# Tuning a nanobody against a putative zinc hydrolase

The target is a putative Zn-dependent hydrolase of the beta-lactamase fold from Termititenax, possibly just one domain of the protein.

Target sequence: MLEIRYFGHSCFWVRSADGLRVLTDPYSDVLGYVLPRTEADIVLISHNHAMHNCLEAVGGCPAVIQSDGYRELNWVKIRGIPSYHDKERGTRHGGNTIFCWDMQAVRFCHLGDLGCLPDVDLLAQIGPVDVLFFPIGGGRTLTPAEAVELLRLIPYKYAVPMHYRTKYNPRPQFGLAEFMERQKDIIIPCPQNVLSLRRQDCKGAPKVVALTYLPVEGEK

Starting nanobody: QVQLQESGGGLVQAGGSLRLSCAASGRTDSIYIVGWFRQAPGKEREFVAAILWNGDYTKYVDSVKGRFTISRDNSKNTVYLEMNSLKPEDTAVYYCGAISINRDPYSSLNNMNYWGQGTQVTVSS

Structure prediction before any mutation:
Amino acid sequence: MLEIRYFGHSCFWVRSADGLRVLTDPYSDVLGYVLPRTEADIVLISHNHAMHNCLEAVGGCPAVIQSDGYRELNWVKIRGIPSYHDKERGTRHGGNTIFCWDMQAVRFCHLGDLGCLPDVDLLAQIGPVDVLFFPIGGGRTLTPAEAVELLRLIPYKYAVPMHYRTKYNPRPQFGLAEFMERQKDIIIPCPQNVLSLRRQDCKGAPKVVALTYLPVEGEK
Amino acid sequence: QVQLQESGGGLVQAGGSLRLSCAASGRTDSIYIVGWFRQAPGKEREFVAAILWNGDYTKYVDSVKGRFTISRDNSKNTVYLEMNSLKPEDTAVYYCGAISINRDPYSSLNNMNYWGQGTQVTVSS
């Protein structure tokens, strides 16, 4: 079974049955979340903040990938796709890399801080995915309304919202509730902070799954 | 499998119009994106336009914006390219390509899963 955990903000930890571990966007103590001490083999960084503080809690001597392009590590194919930051014609600024990678024949896509709906060129590069991590918080990222439209554009099997307002990150304009008002069929798995799946679970109707982030110490 | 067949090519005078058709058959329920491409003699194949199979999202290369329109009729499993204000530099073999919802290998507008055989468009002065 693949195991998917949400550590808050845009930070997901994905472990394969054979123990390979991918971590996305580890954050610093600038956020109110506390990133647990976490072992990873591969770290994917979609966008730009200084890596020095973000990697302090990360063990396991990971390979760190923060650029676009194709890469193959430990038989994992990883594709970084640059995304557009604004709605201006042709102005394509980095600051956000979309990552697609395969684990146990399951294709993951992490949209990072995607700021606007993908055009057809970007949709073709992303292609169909099995597990989609997508922002919903607005501001410089997709709004809840844009995120619902995004889910009509990208074929997926599991879509997991991220990057939304919480008491530990009050910066985003919108929280999970604003997205849930527009997206009726949201599943909260049990246990609420873990999604466990295999390749065969990526068949059938698509599902939107709200993973609960890890509790901060003292939260019950 | 998806099969693609282009039609509607021909000879036309500069300033004229032409409509290309790309008829899809086989597993058409697996189509995600359809694109038009062209290849002039001695040149590499270039992207012209693309459309989402089940939506209104389109993209055009800058040189054809305002002159070419891509559209679809899913009741006929067909994608069209309406070409207006044609110029001699539009002369090429036009190909239709498709990306499938089956994801292997990674795709892009420059790496379609299926291709048609092409139709010749010739624009005379």

The site spans a helical patch (target V120, L123, A124, L153), nearby loops (P128, P155) and a set of strands (Y70, R79, C100, R107). Numbering runs sequentially along each chain, with no antibody scheme. All structures and binding changes here are computed, not measured. Each variant is compared with the parent, the best design so far, and residues belong to the binder unless marked as the target's.

Variant 1. In Y32V+I99L+S100G, the outgoing CDR1 tyrosine lies against target L123, G127, P128 and P155 and hydrogen-bonds to the target's L153 backbone. In CDR3, I99 meets target A124 and S100 grazes target P128. Predicted binding is far weaker than the parent's. L99 keeps its contact, but V32 and G100 hold nothing. Valine probably lacks the ring's reach, though the glycine may also matter.

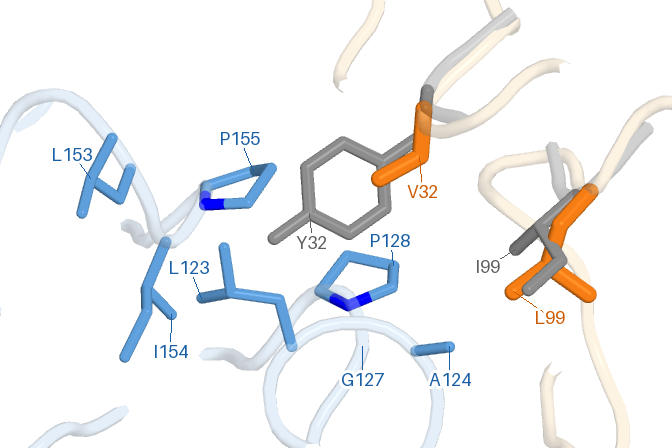
Y32V and I99L near target L123, A124 and P155, with old side chains gray, new ones orange and target residues blue. Dashes in these pictures mark polar contacts in a single prediction; the text follows the consensus of the predictions, so the two can differ.

Variant 2. T58V+Y106I+S108R replaces two marginal contacts and Y106, which rests on target R79, C100 and R107 and bonds to the target's C100 backbone. The model flags a possible affinity loss. Neither I106 nor R108 engages, and S107 loses its hydrogen bonds, suggesting that the ring steadies this stretch of CDR3.

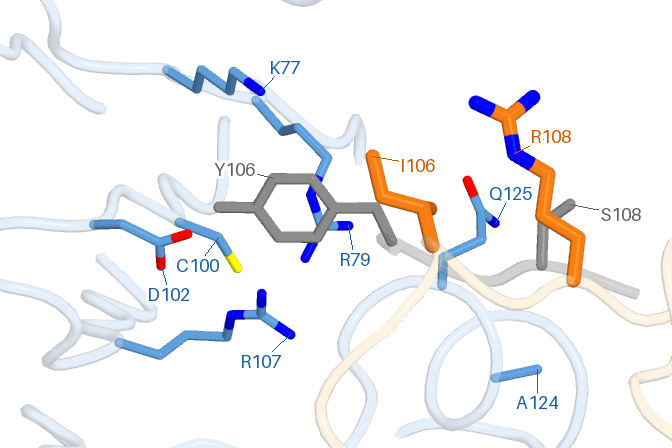
Y106I and S108R near target R79, C100 and R107.

Variant 3. R103K+S107E changes an arginine lying against target P128, near the like-charged target R107, and a serine hydrogen-bonded to target R79 and A124. The pair is predicted to disfavor complex formation. Both replacements only brush the surface. Glutamate may be too long for serine's close bonding.

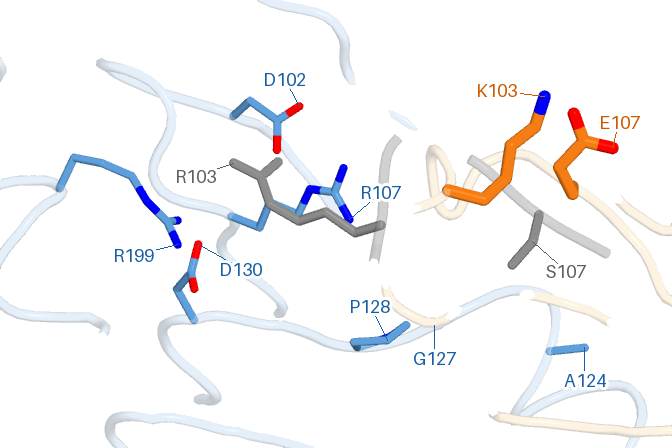
R103K and S107E near target R107, A124 and P128.

Variant 4. Y57F+Y106N swaps Y106 along with a CDR2 tyrosine that touches target L153 and hydrogen-bonds to target E149. The complex is expected to form less readily. F57 keeps the packing but has no hydroxyl for the bond, while N106 only skims target R79. Either loss could be responsible.

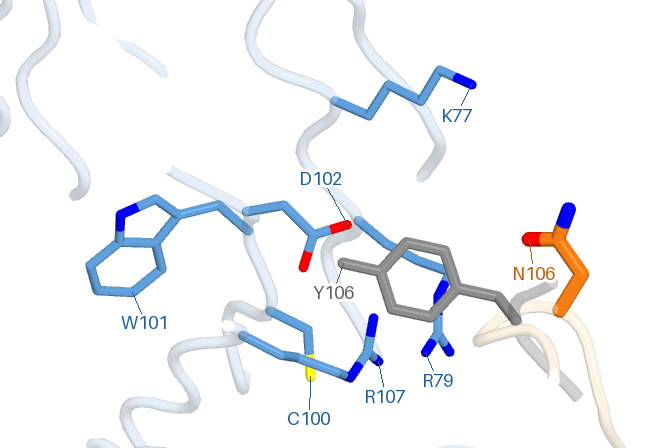
Y106N near target R79, C100 and R107.

Variant 5. Y32V+Y57H+S107W alters side chains that hydrogen-bond to target L153, E149 and A124, respectively. The modelled grip loosens sharply. No reliable bound arrangement emerges, so contacts cannot explain the result.

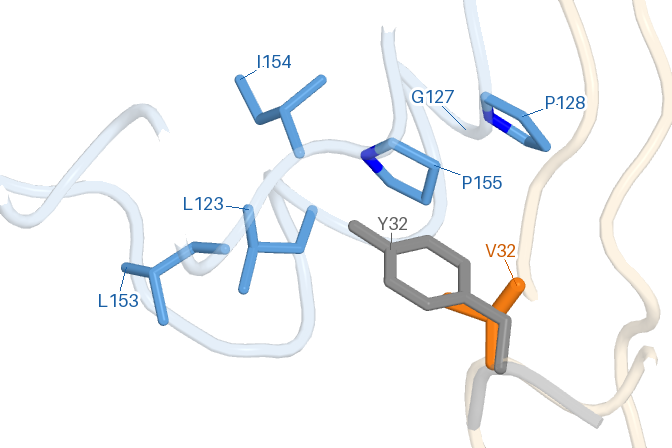
Y32V near target L123, L153 and P155, with the variant laid onto the earlier design's pose.

Variant 6. D29E+Y57M+P105N changes two residues without steady contacts, plus Y57 with its bond to target E149. Against the parent, it ranks higher for predicted binding. M57 lies along target D119, V120 and L153, N105 grazes target R107, and E29 stays unengaged. Wider nonpolar packing may outweigh the lost bond, or removing proline may free CDR3. All three swaps carry forward.

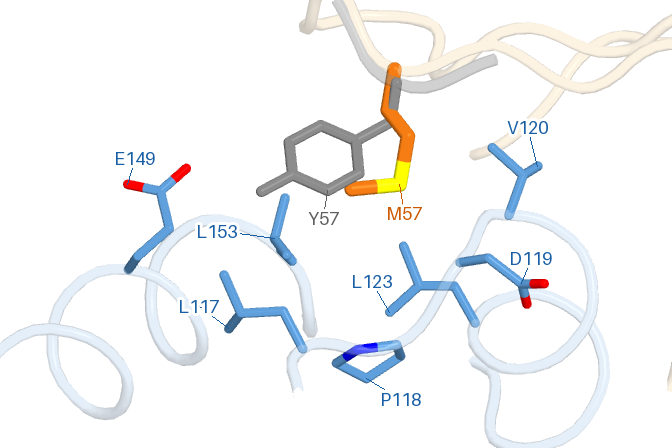
Y57M near target D119, V120, E149 and L153.

Variant 7. In I101L+N105F+Y106R, the old isoleucine touches target P128 and P155, the asparagine skims target R107, and the tyrosine covers target R79, C100 and R107. Computed binding is stronger than the parent's. F105 spreads across the target's strands, including Y70, K77, R79, C100 and R107. R106 meets target Y70, and L101 keeps both prolines. The new ring appears to take over Y106's job, lying against an aromatic and the nonpolar stems of charged side chains. This becomes the parent.

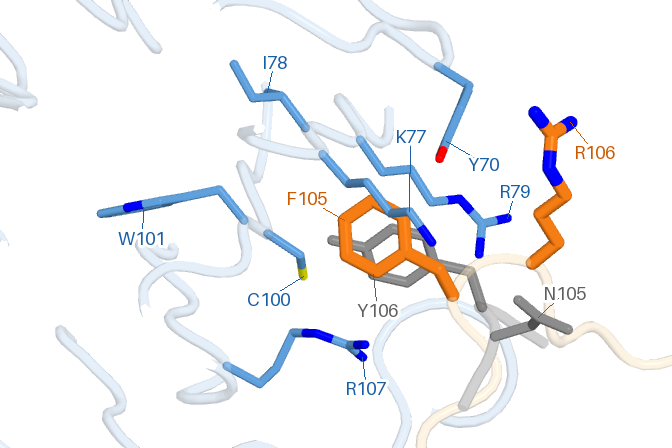
N105F and Y106R near target Y70, K77, R79 and C100.

Variant 8. Y32Q+I33M+S107Y replaces the tyrosine beside target P155, an isoleucine against target V120, L123 and A124, and the hydrogen-bonding serine. The prediction flags a possible large affinity loss. M33 keeps its neighbors, but Q32 offers only a bond to the target's L123 backbone, and Y107 loses the serine's bonds. A polar amide seems a poor substitute for the ring's packing.

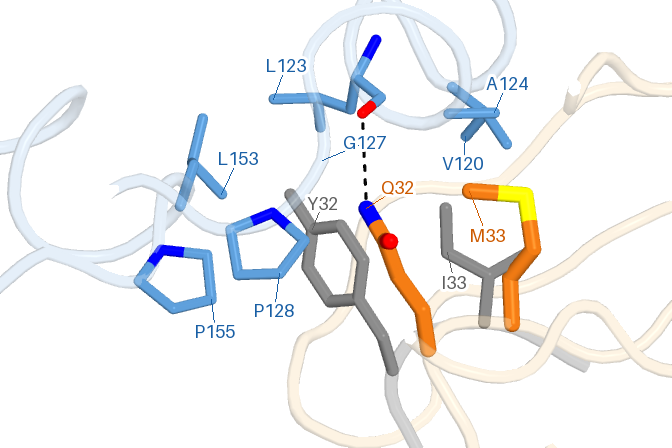
Y32Q and I33M near target V120, L123 and P155.

Variant 9. I33L+R103I+D104I changes I33 on the helical patch, D104 at the edge of target R107, and R103, which by now salt-bridges target D130 and hydrogen-bonds to target A105 and R107. The set is predicted to strongly disfavor complex formation. I103 disengages, L33 misses target L123, and F105 loses part of its footprint. Isoleucine cannot pair with an acid, which plausibly contributes.

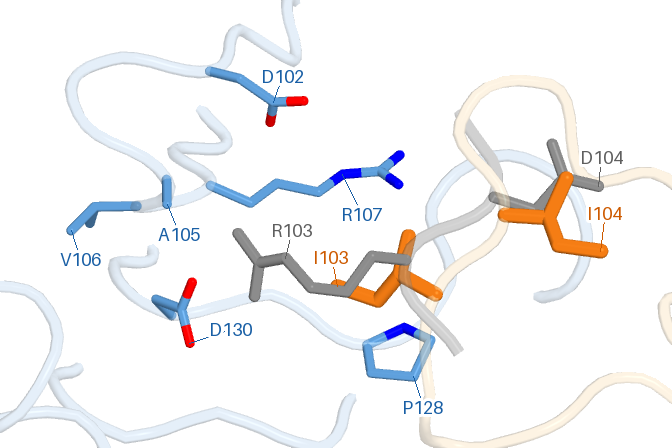
R103I and D104I near target A105, R107 and D130.

Variant 10. D104E+F105L+L109Y alters the marginal aspartate, the ring across the strands, and a leucine touching target D121 and A124. The complex is expected to form less readily. The binder shifts: E104 salt-bridges target R199 and Y109 keeps the leucine's partners, but L105 has no lasting contact. The new bridge apparently cannot make up for the vacated strands.

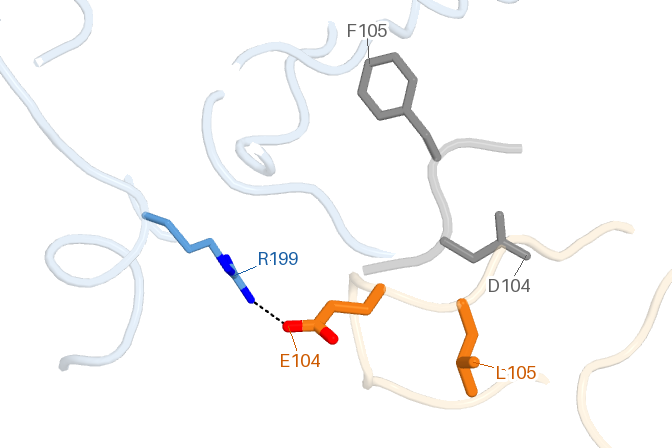
F105L and D104E with target R199, the old binder laid onto the new pose.

Variant 11. I33L+M57Y changes the isoleucine against target V120, L123 and A124 and the methionine against target D119, V120 and L153. The predicted grip loosens greatly. Y57 packs broadly and bonds to the target's P118 backbone, whereas L33 retains only target V120. Isoleucine's branching may suit this patch better.

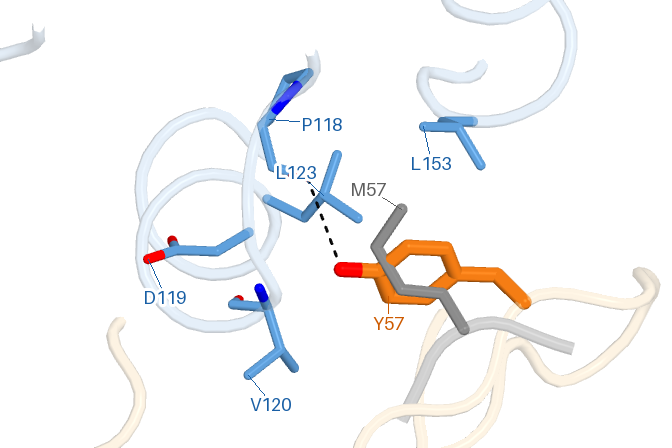
M57Y near target P118, V120 and L153.

Variant 12. M57Y+N111D replaces the same methionine and an asparagine with no steady contact. It ranks above the parent for predicted binding. Y57 bonds to the target's P118 backbone and covers target P118, D119, V120, L123 and L153. L52 gains contacts on that patch and R103 adds a salt bridge to target D102, although F105 gives up some contacts. D111 stays unengaged, but an indirect role is possible. Both swaps carry forward, and the contrast with variant 11 points to I33L as the liability there.

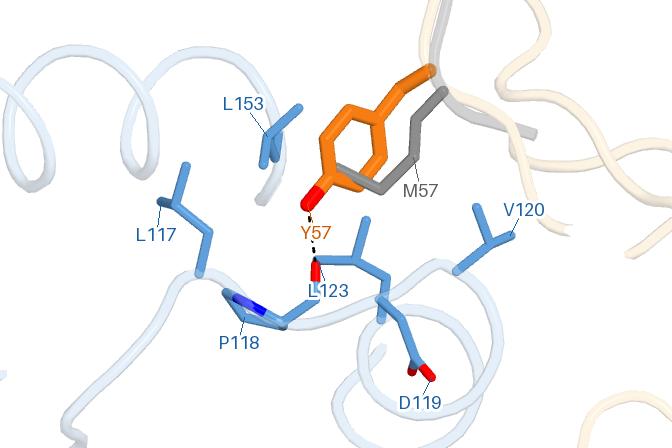
M57Y near target P118, D119, L123 and L153.

Variant 13. Y32F+T58N+I99S changes the tyrosine bonded to the target's L153 backbone, a threonine grazing target V120, and the isoleucine on target A124. Modelled binding is much weaker than the parent's. F32 keeps some packing without the bond, S99 loses touch, and N58 stays marginal. The missing hydroxyl and the lost nonpolar bulk are both suspects.

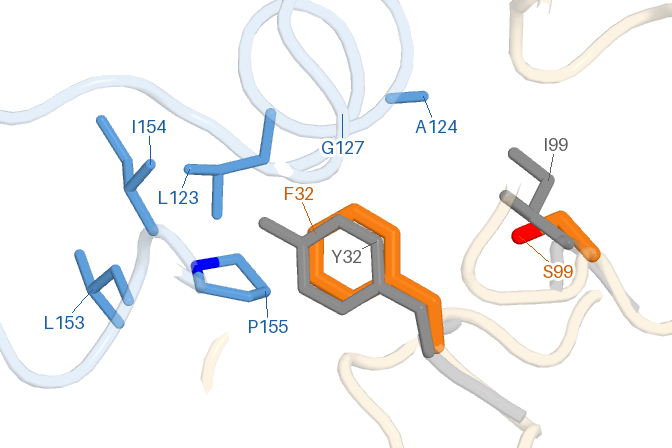
Y32F and I99S near target L123, A124 and L153.

Variant 14. R103Y+F105I replaces the arginine bridging target D102 and D130 and the ring on the strands. The model flags a possible steep drop in affinity. Y103 keeps only a backbone bond to target R107, I105 disengages, and L52 and Y57 lose contacts too. Removing both charge pairing and ring packing may unsettle the whole interface.

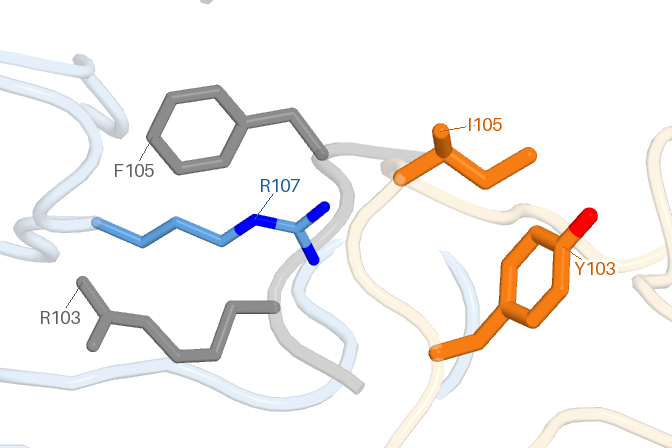
R103Y and F105I with target R107, the old binder laid onto the new pose.

Variant 15. N102D+S107W+S108A alters residues that in this parent only brush the surface, around target P128, R79 and Q125. The swaps are predicted to heavily disfavor complex formation. W107 gains target Y70 and R79, while L109 loses target A124. The bulky indole may displace the loop, but the contacts hardly explain so large a drop.

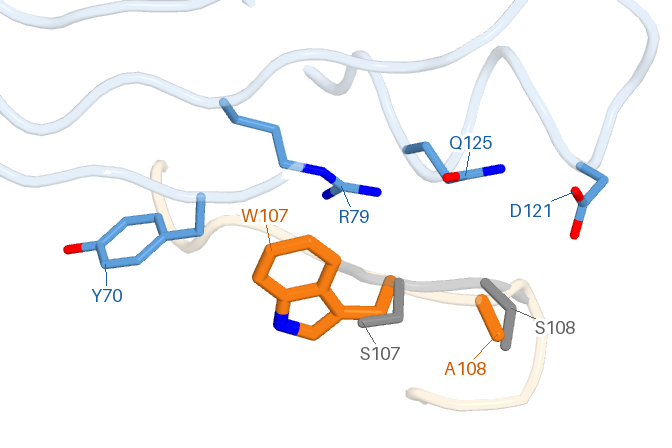
S107W and S108A near target Y70, R79 and Q125.

Variant 16. L101V+F105I+S107T changes the leucine on target P128 and P155, the ring on the strands, and the lightly touching serine. The complex is expected to form far less readily. V101 misses target P155 and L109 loses a backbone bond, yet I105 keeps the ring's partners and T107 bonds to target R79. The cause is unclear, though touching the same residues need not mean fitting as well.

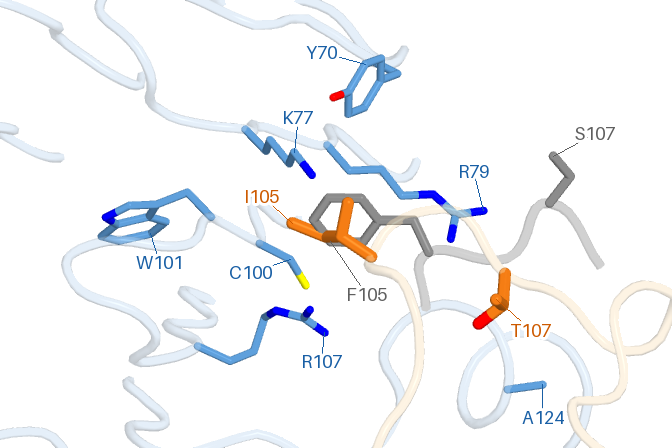
F105I and S107T near target Y70, R79 and C100.

Variant 17. L52M+Y57L+N102G replaces the CDR2 pair covering target V120, L123 and L153, plus an asparagine grazing target P128. The computed grip loosens. M52 misses target L153, while L57 loses target L123 and the bond to target P118. Thinner coverage of the helical patch is a plausible cause.

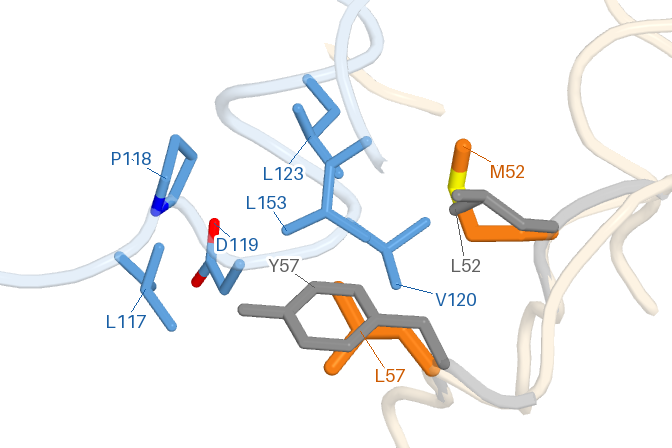
Y57L and L52M near target P118, V120, L123 and L153.

Variant 12 is the best design overall, with a confidently modelled interface and far stronger predicted binding than the start. Its net swaps are D29E+I101L+P105F+Y106R+N111D.

Final sequence: QVQLQESGGGLVQAGGSLRLSCAASGRTESIYIVGWFRQAPGKEREFVAAILWNGDYTKYVDSVKGRFTISRDNSKNTVYLEMNSLKPEDTAVYYCGAISLNRDFRSSLNDMNYWGQGTQVTVSS

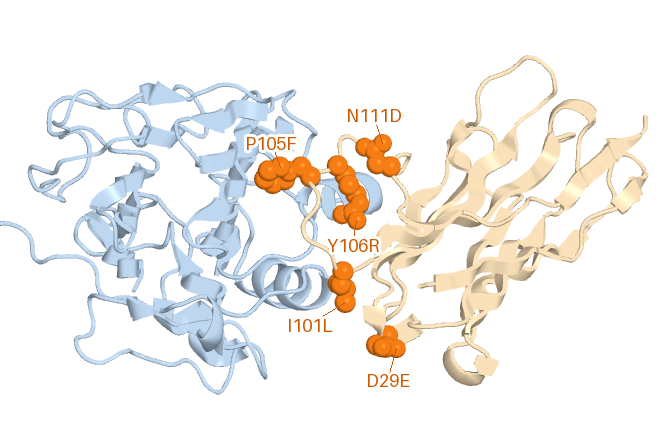
The final complex, with the target pale blue, the binder pale orange and side chains that differ from the start as orange spheres.

What does this target want? Since every variant combines swaps, single-position preferences are inferences. On the helical patch, the predictions favor nonpolar cover from I33, L52, I99 and L109, with tyrosines at 32 and 57 that both pack and hydrogen-bond to the target's backbone. Methionine is also workable at 57. K59, never varied, pairs with target D119.

In CDR3, they favor leucine or isoleucine at 101 against the target's prolines, arginine at 103 near target D102 and D130, and an aromatic ring on the strands, best supplied by F105 alongside R106. They weigh against replacing Y32, putting leucine at 33, removing that CDR3 ring without supplying another, and enlarging S107.